Scientist: The target is a MoaD/ThiS family protein from the Asgard group, possibly just one domain of it: MNIFIHCFGQVRTITNEAKLSIDVPEGSSITQAIDIFVKKFGEELEKLLYREGKLRDFYSIQIDRNNVRNDELSDTKVEMDQTISIIPFVSGG

The starting antibody Fv, numbered sequentially along each chain, is: VH: QVQLVQSGAEVKKPGASVKVSCKVSGYSITDQIMHWVRQAPGKGLEWMGGFTAYVGLRIYAQKFQGRVTMTEDTSTDTAYMELSSLRSEDTAVYYCATGNLFTAKIGTFDPWGRGTLVTVSS VL: QSALTQPPSASGSPGQSVTISCTGTSSNKYDFDYVSWYQQHPGKAPKLMIYEVSKRPSGVPDRFSGSKSGNTASLTVSGLQAEDEADYYCSSLDSSVREWVFGTGTKVTVL

The two are predicted to dock like this:
Amino acid sequence: MNIFIHCFGQVRTITNEAKLSIDVPEGSSITQAIDIFVKKFGEELEKLLYREGKLRDFYSIQIDRNNVRNDELSDTKVEMDQTISIIPFVSGG
Amino acid sequence: QVQLVQSGAEVKKPGASVKVSCKVSGYSITDQIMHWVRQAPGKGLEWMGGFTAYVGLRIYAQKFQGRVTMTEDTSTDTAYMELSSLRSEDTAVYYCATGNLFTAKIGTFDPWGRGTLVTVSS
Amino acid sequence: QSALTQPPSASGSPGQSVTISCTGTSSNKYDFDYVSWYQQHPGKAPKLMIYEVSKRPSGVPDRFSGSKSGNTASLTVSGLQAEDEADYYCSSLDSSVREWVFGTGTKVTVL
């Protein structure tokens, strides 16, 4: 299924696109979708987004402009044609 | 280049509120991650929170949650920080600082306003 | 209260080097891949000197350098000059509360 990634800051520099489309399996979590995105762009994006295999704590994640808590990313499914925004600014909680 | 112009010094009594302004010039405030940082006399820097108007995200440090409100006026490119229920311990220089949401160097505050002294005394 | 510990003072003669440490209180509590350093002269706002551990913004002389090892980041000022006399603060993310924190500060004196 198709989803979109909305890129900011240095992430946008690596992708050379503000918003891009990726295919993920149906039933994918946000964590799984971000992993697929990271693998598409390789080590440079992995180092930028991940510390010790996990998303760095200064990123905030939105689905269709709704905040998702970082401790809920693995338990939250993404749906077809939704947009994941990776924002380089902390969120509360 | 982005420049930040802050409002003038204020003297307040305990229990009052203060609202400090920070005008952004050179770029739109919607392109910025706006931060507020304070410094008590002779002390270090303390992050209070921030916002990014573009994605509608607003965060307050736990220490200030319930007493601080950070707002913006996009028509004047001005950020505001309001701190309520003031105590003598809130005497500090209050800085605004930025990072560009679209080109940000991660974990940076650049540039800074010149600061606004808020004195809380009985 | 979360804090990055710095020595309260450091000093050197013109042309010497000084190194300032910035140490986290717990292993892996701070994201030390993203440490910044700020210089503050008396009565002035802080100025960004180093970001991402070791990178310099445009206009910052190459005598300012940064590094990290384990739970400690370091700022080195080589070829010390009179204008380097200032307070210096590190900053990083406190991952446990997801808040930006500043170090306790170091006053550098040029002798």

Colleague: Every structure and outcome here is a computed prediction, not a laboratory measurement.

Scientist: Consider H:F51N with H:K105D, writing H: and L: for the binder's heavy and light chains and leaving target residues unprefixed. Does this candidate raise, lower, or preserve binding?

Colleague: It is predicted to preserve it. H:51 in CDR-H2 only grazes F89 before and after, and H:105 in CDR-H3 likewise brushes Q10. Such marginal contact probably explains why losing a ring and reversing a charge matter so little. The starting design remains the baseline.

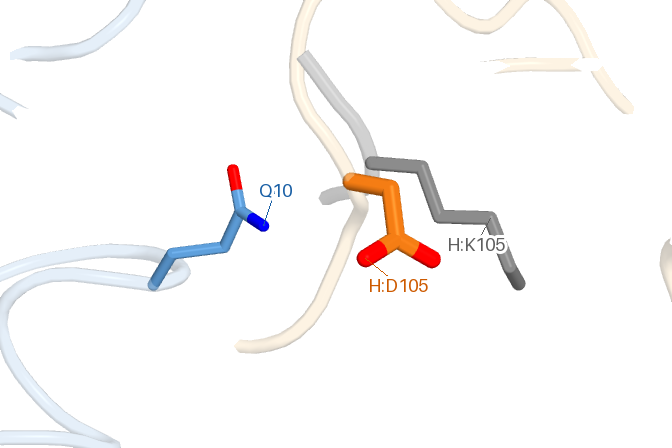
H:K105D beside Q10, with the old side chain gray, the new one orange and target residues blue. Only one of the repeated predictions is pictured each time, with dashes for its possible hydrogen bonds; the discussion ignores those that don't recur across predictions.

Scientist: Would H:T103I hurt how this binder sticks to the target?

Colleague: No, likely no real effect. Threonine and isoleucine both just skim G9 from CDR-H3, so the extra hydrophobic surface seems to go unused. Elsewhere, framework residue H:W47 loses its packing on V90 and H:I106 its backbone hydrogen bond to Q10, without apparent cost. The baseline stays.

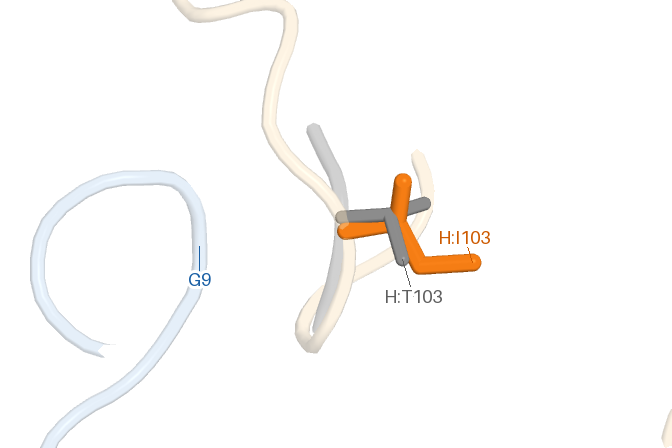
H:T103I and target residue G9.

Scientist: Is L:N28F expected to increase affinity?

Colleague: No, little change is expected. The asparagine in CDR-L1 makes a backbone hydrogen bond to R51, while phenylalanine only brushes R51 and E52. The H:W47 contact with V90 drops out too. The edit is not kept.

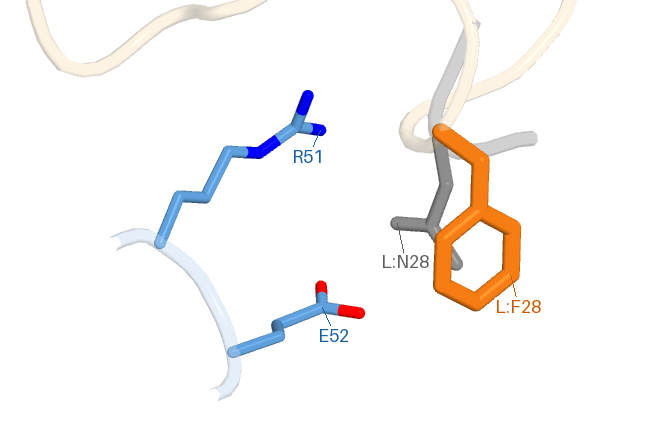
L:N28F near target residues R51 and E52.

Scientist: Statement: L:N28S would impair recognition of the target. True?

Colleague: Not true; predicted recognition stays steady, as does the baseline. Serine has no stable target contact, and the H:W47 packing and H:I106 hydrogen bond again disappear. Since both a large and a small replacement are tolerated, the bond from L:N28 to R51 looks dispensable.

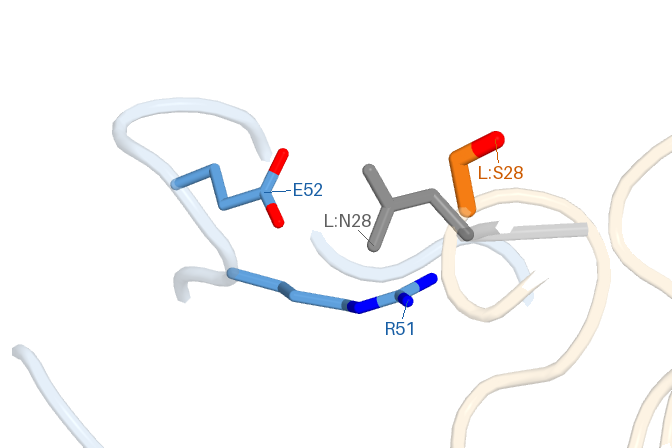
L:N28S, shown with R51 and E52 of the target.

Scientist: Is L:L93Y likely to hurt the interaction?

Colleague: No, it is predicted to help. Leucine in CDR-L3 packs against D57 and F58. Tyrosine keeps those contacts, reaches V90 and hydrogen-bonds to the D57 backbone, so a longer, aromatic side chain with a polar tip seems to suit this spot.

The surroundings shift as well. L:W100 gains a hydrogen bond to the F89 backbone and H:Y54 meets H6, while H:I59 leaves S91 and G92, and H:L101 leaves P88. This candidate becomes the baseline.

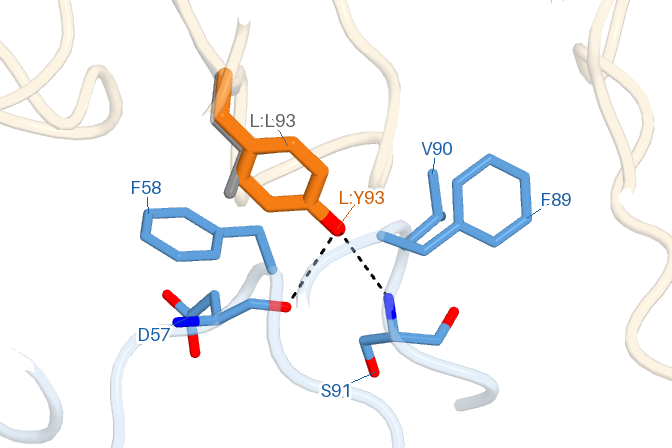
L:L93Y among target residues D57, F58, F89, V90 and S91.

Scientist: Is binding lost with H:I59Y and L:R98G together?

Colleague: No, the prediction is a gain. In CDR-H2, tyrosine keeps the isoleucine's contacts with F89 and V90 and extends to G92. In CDR-L3, arginine rests against the target's terminal G93, whereas glycine only grazes V90, G92 and G93. The ring may cover the target's tail better, or removing the arginine may give that tail room, but the effects can't be separated. Both edits enter the baseline.

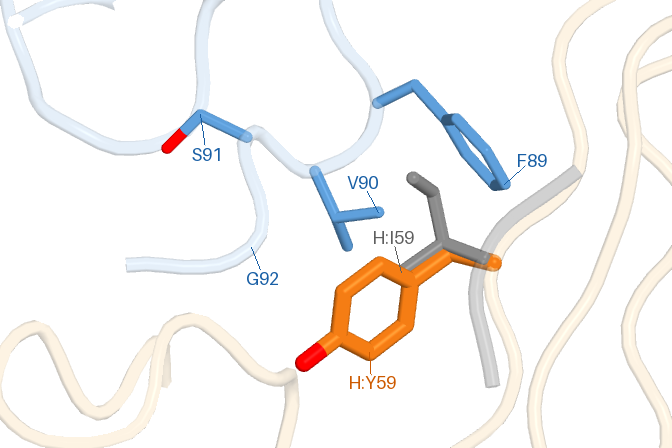
H:I59Y with target residues F89, V90, S91 and G92.

Scientist: Consider L:W100Y. Does it raise, lower, or preserve binding?

Colleague: It lowers predicted binding. Tryptophan in CDR-L3 packs against F58 and hydrogen-bonds to the F89 backbone. Tyrosine keeps that bond and touches V90 but gives up F58, and H:K105 loses its packing on Q10. The broader indole ring probably spans F58 and the F89 backbone better, so the baseline keeps tryptophan.

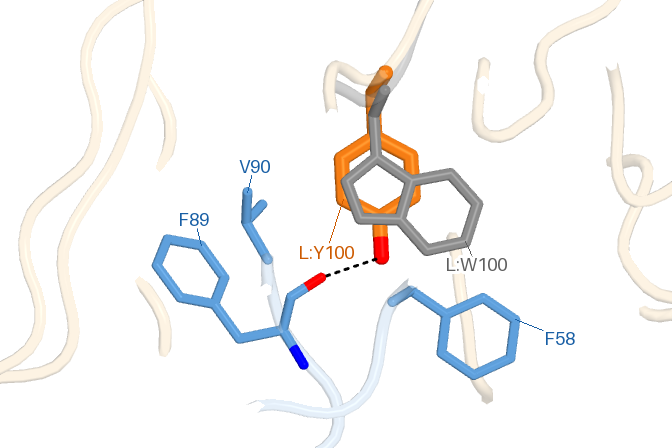
L:W100Y alongside F58, F89 and V90 of the target.

Scientist: Would L:S96K hurt how the binder sticks?

Colleague: No, likely no real effect. This CDR-L3 serine has no lasting target contact, and lysine scarcely reaches G93, so the new charge seems to find no partner. H:Y54 loses contact with H6. The baseline is unchanged.

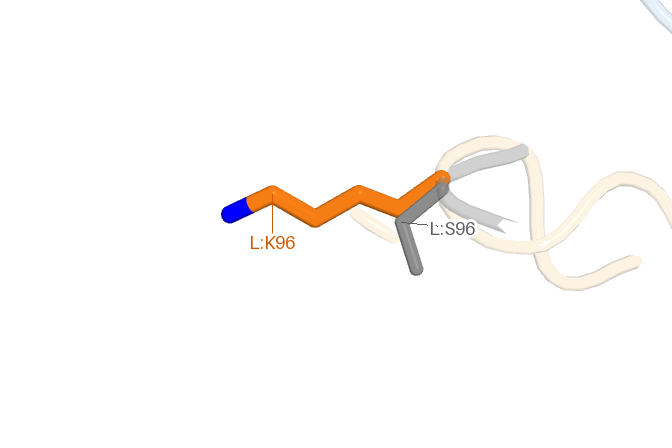
L:S96K, with no target residue close enough to draw.

Scientist: Is H:T52I expected to increase affinity?

Colleague: Yes, an increase is expected. Both residues pack against F89 from CDR-H2, and H:Y59 actually loses its contact with G92, so no new partner explains the gain. Plausibly, isoleucine keeps threonine's branched shape while offering the phenyl ring more hydrocarbon in place of a hydroxyl. The edit joins the baseline.

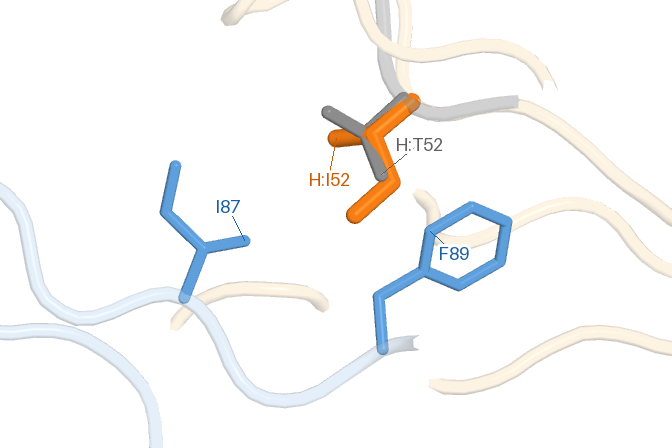
H:T52I next to target residues I87 and F89.

Scientist: Statement: L:Y34I would impair recognition. True?

Colleague: True, recognition is predicted to suffer. The CDR-L1 tyrosine lies against both R56 and F58, while isoleucine retains only F58. An aromatic face suits arginine's flat, charged group, and a shorter aliphatic side chain probably cannot substitute. H:I106 picks up L48, apparently without compensating. The baseline keeps tyrosine.

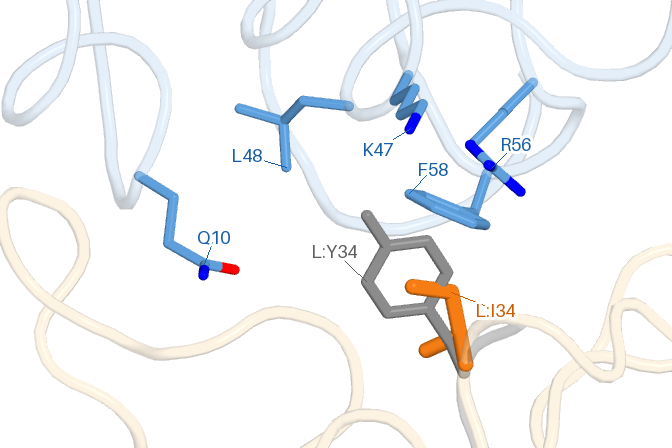
L:Y34I with target residues Q10, K47, L48, R56 and F58.

Scientist: Are H:F102V and L:G98W together likely to hurt the interaction?

Colleague: Yes, they likely hurt it. In CDR-H3, valine retains the backbone-to-backbone hydrogen bond with G9 and the packing on R12, but loses phenylalanine's contact with F8. Tryptophan packs along S91, G92 and G93, where glycine merely skims V90. H:I106 gains P88, and L:Y93 loses its hydrogen bond to the D57 backbone.

Either uncovering F8 or crowding the tail could be responsible, so neither edit can be blamed alone. Neither is carried forward.

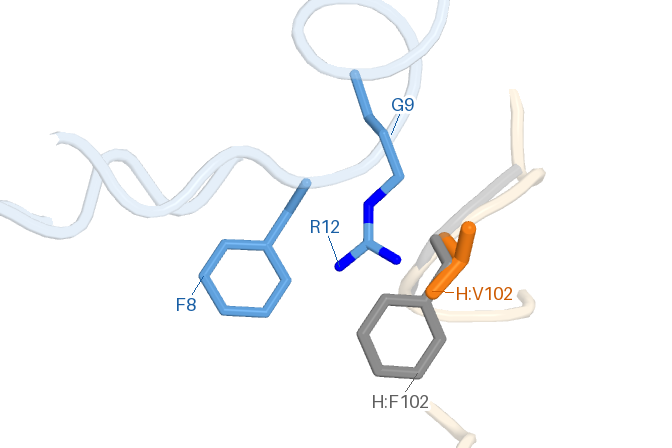
H:F102V beside F8, G9 and R12 of the target.

Scientist: Is binding lost with L:D33S?

Colleague: No, it is predicted to be preserved. The CDR-L1 aspartate packs against R56 and forms a salt bridge with it, while serine hardly touches it. Nearby L:D31 also pairs with R56, which may make this charge redundant. The baseline retains aspartate.

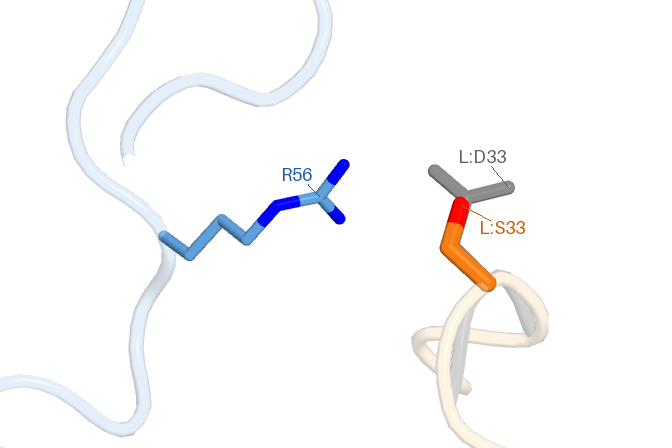
L:D33S and target residue R56.

Scientist: Consider L:S27W. Does it raise, lower, or preserve binding?

Colleague: It preserves predicted binding. Serine brushes R51 from CDR-L1, and tryptophan finds no consistent contact. L:Y93 loses its bond to the D57 backbone here too, which suggests that this loss alone is tolerable. The edit is left out.

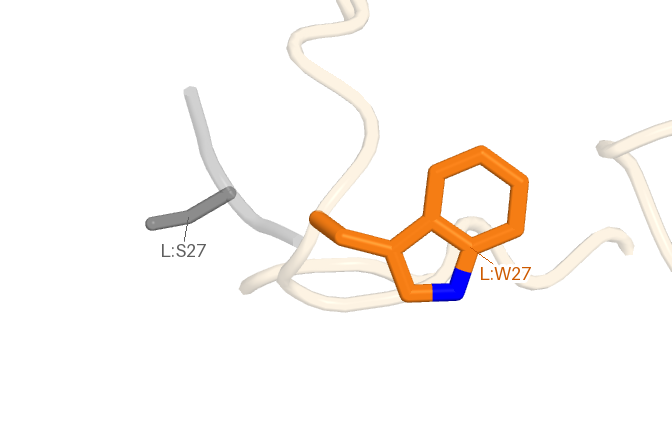
L:S27W, with the old binder laid onto the new pose and no target residue near enough to draw.

Scientist: Would L:Y93R hurt how the binder sticks?

Colleague: Yes, it is predicted to hurt badly. Tyrosine in this baseline hydrogen-bonds to the backbones of D57 and S91 and packs against D57, F58 and V90. Arginine still touches D57 and F58 and forms a salt bridge with D57, but loses the backbone bonds and V90.

Elsewhere, H:W47 comes off V90, H:L57 off F89 and L:S95 loses its packing on D57, while L:D31 sits close to the like-charged D57. New packing of L:D31 on R51 and L:W100 on F89 doesn't rescue it. Taken with the leucine result, this suggests the site favors a neutral ring linking the D57 loop to the tail. Tyrosine stays.

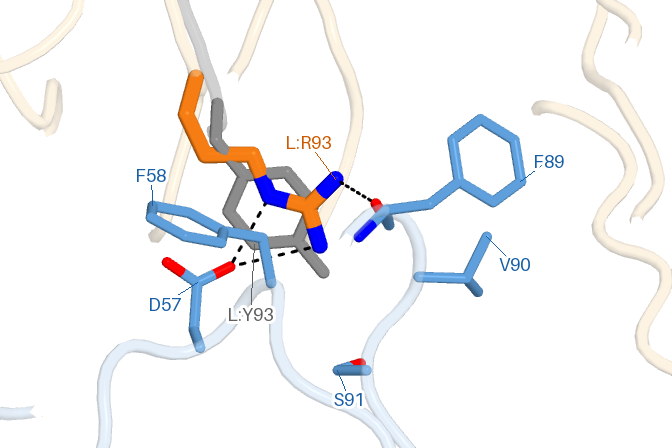
L:Y93R among target residues D57, F58, F89, V90 and S91.

Scientist: Is H:K105Y expected to increase affinity?

Colleague: No, little change is expected. Lysine now packs against Q10, and tyrosine does the same. Together with the earlier aspartate candidate, this suggests the position is fairly indifferent to side-chain chemistry. The baseline stands.

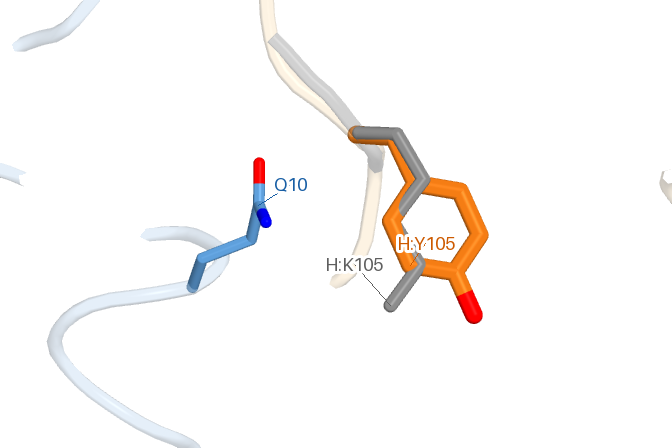
H:K105Y against target residue Q10.

Scientist: Which design comes out best overall?

Colleague: The one carrying L:L93Y, H:I59Y, L:R98G and H:T52I. It is predicted to bind far better than the start, and its interface is modelled with confidence: VH: QVQLVQSGAEVKKPGASVKVSCKVSGYSITDQIMHWVRQAPGKGLEWMGGFIAYVGLRYYAQKFQGRVTMTEDTSTDTAYMELSSLRSEDTAVYYCATGNLFTAKIGTFDPWGRGTLVTVSS VL: QSALTQPPSASGSPGQSVTISCTGTSSNKYDFDYVSWYQQHPGKAPKLMIYEVSKRPSGVPDRFSGSKSGNTASLTVSGLQAEDEADYYCSSYDSSVGEWVFGTGTKVTVL

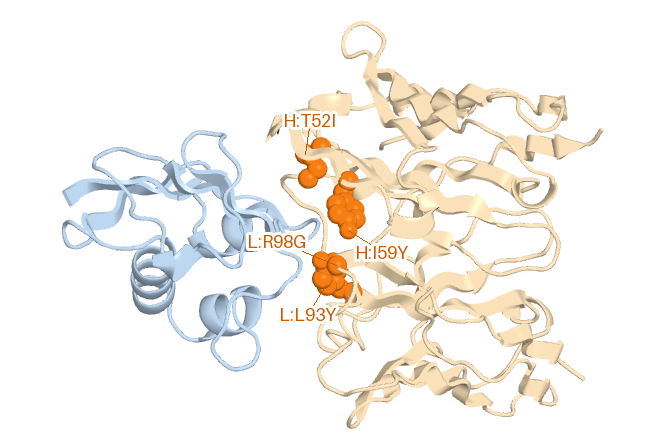
The whole final complex, with the target pale blue, the binder pale orange and side chains that differ from the start as orange spheres.

Scientist: What does this target want from a binder?

Colleague: The predictions favor hydrophobic cover for F8, I87, F89 and V90, supplied largely by the heavy chain. That includes isoleucine at H:52, along with tyrosine at H:59 and phenylalanine at H:102, though those last positions change only in paired edits. Backbone hydrogen bonds from H:L101 and H:F102 hold CDR-H3 against G9.

Around R56, D57 and F58, they favor light-chain aromatics: tyrosine at L:34, tryptophan at L:100 and tyrosine at L:93, which also reaches the tail. An acidic partner for R56 fits, but L:D33 can be spared with L:D31 present.

They argue against shrinking those aromatics, against placing arginine at L:93 even though it gains a salt bridge, and against combining a smaller H:102 with a bulky L:98. The edits at the margins, at H:51, H:103, H:105, L:27, L:28 and L:96, make little predicted difference.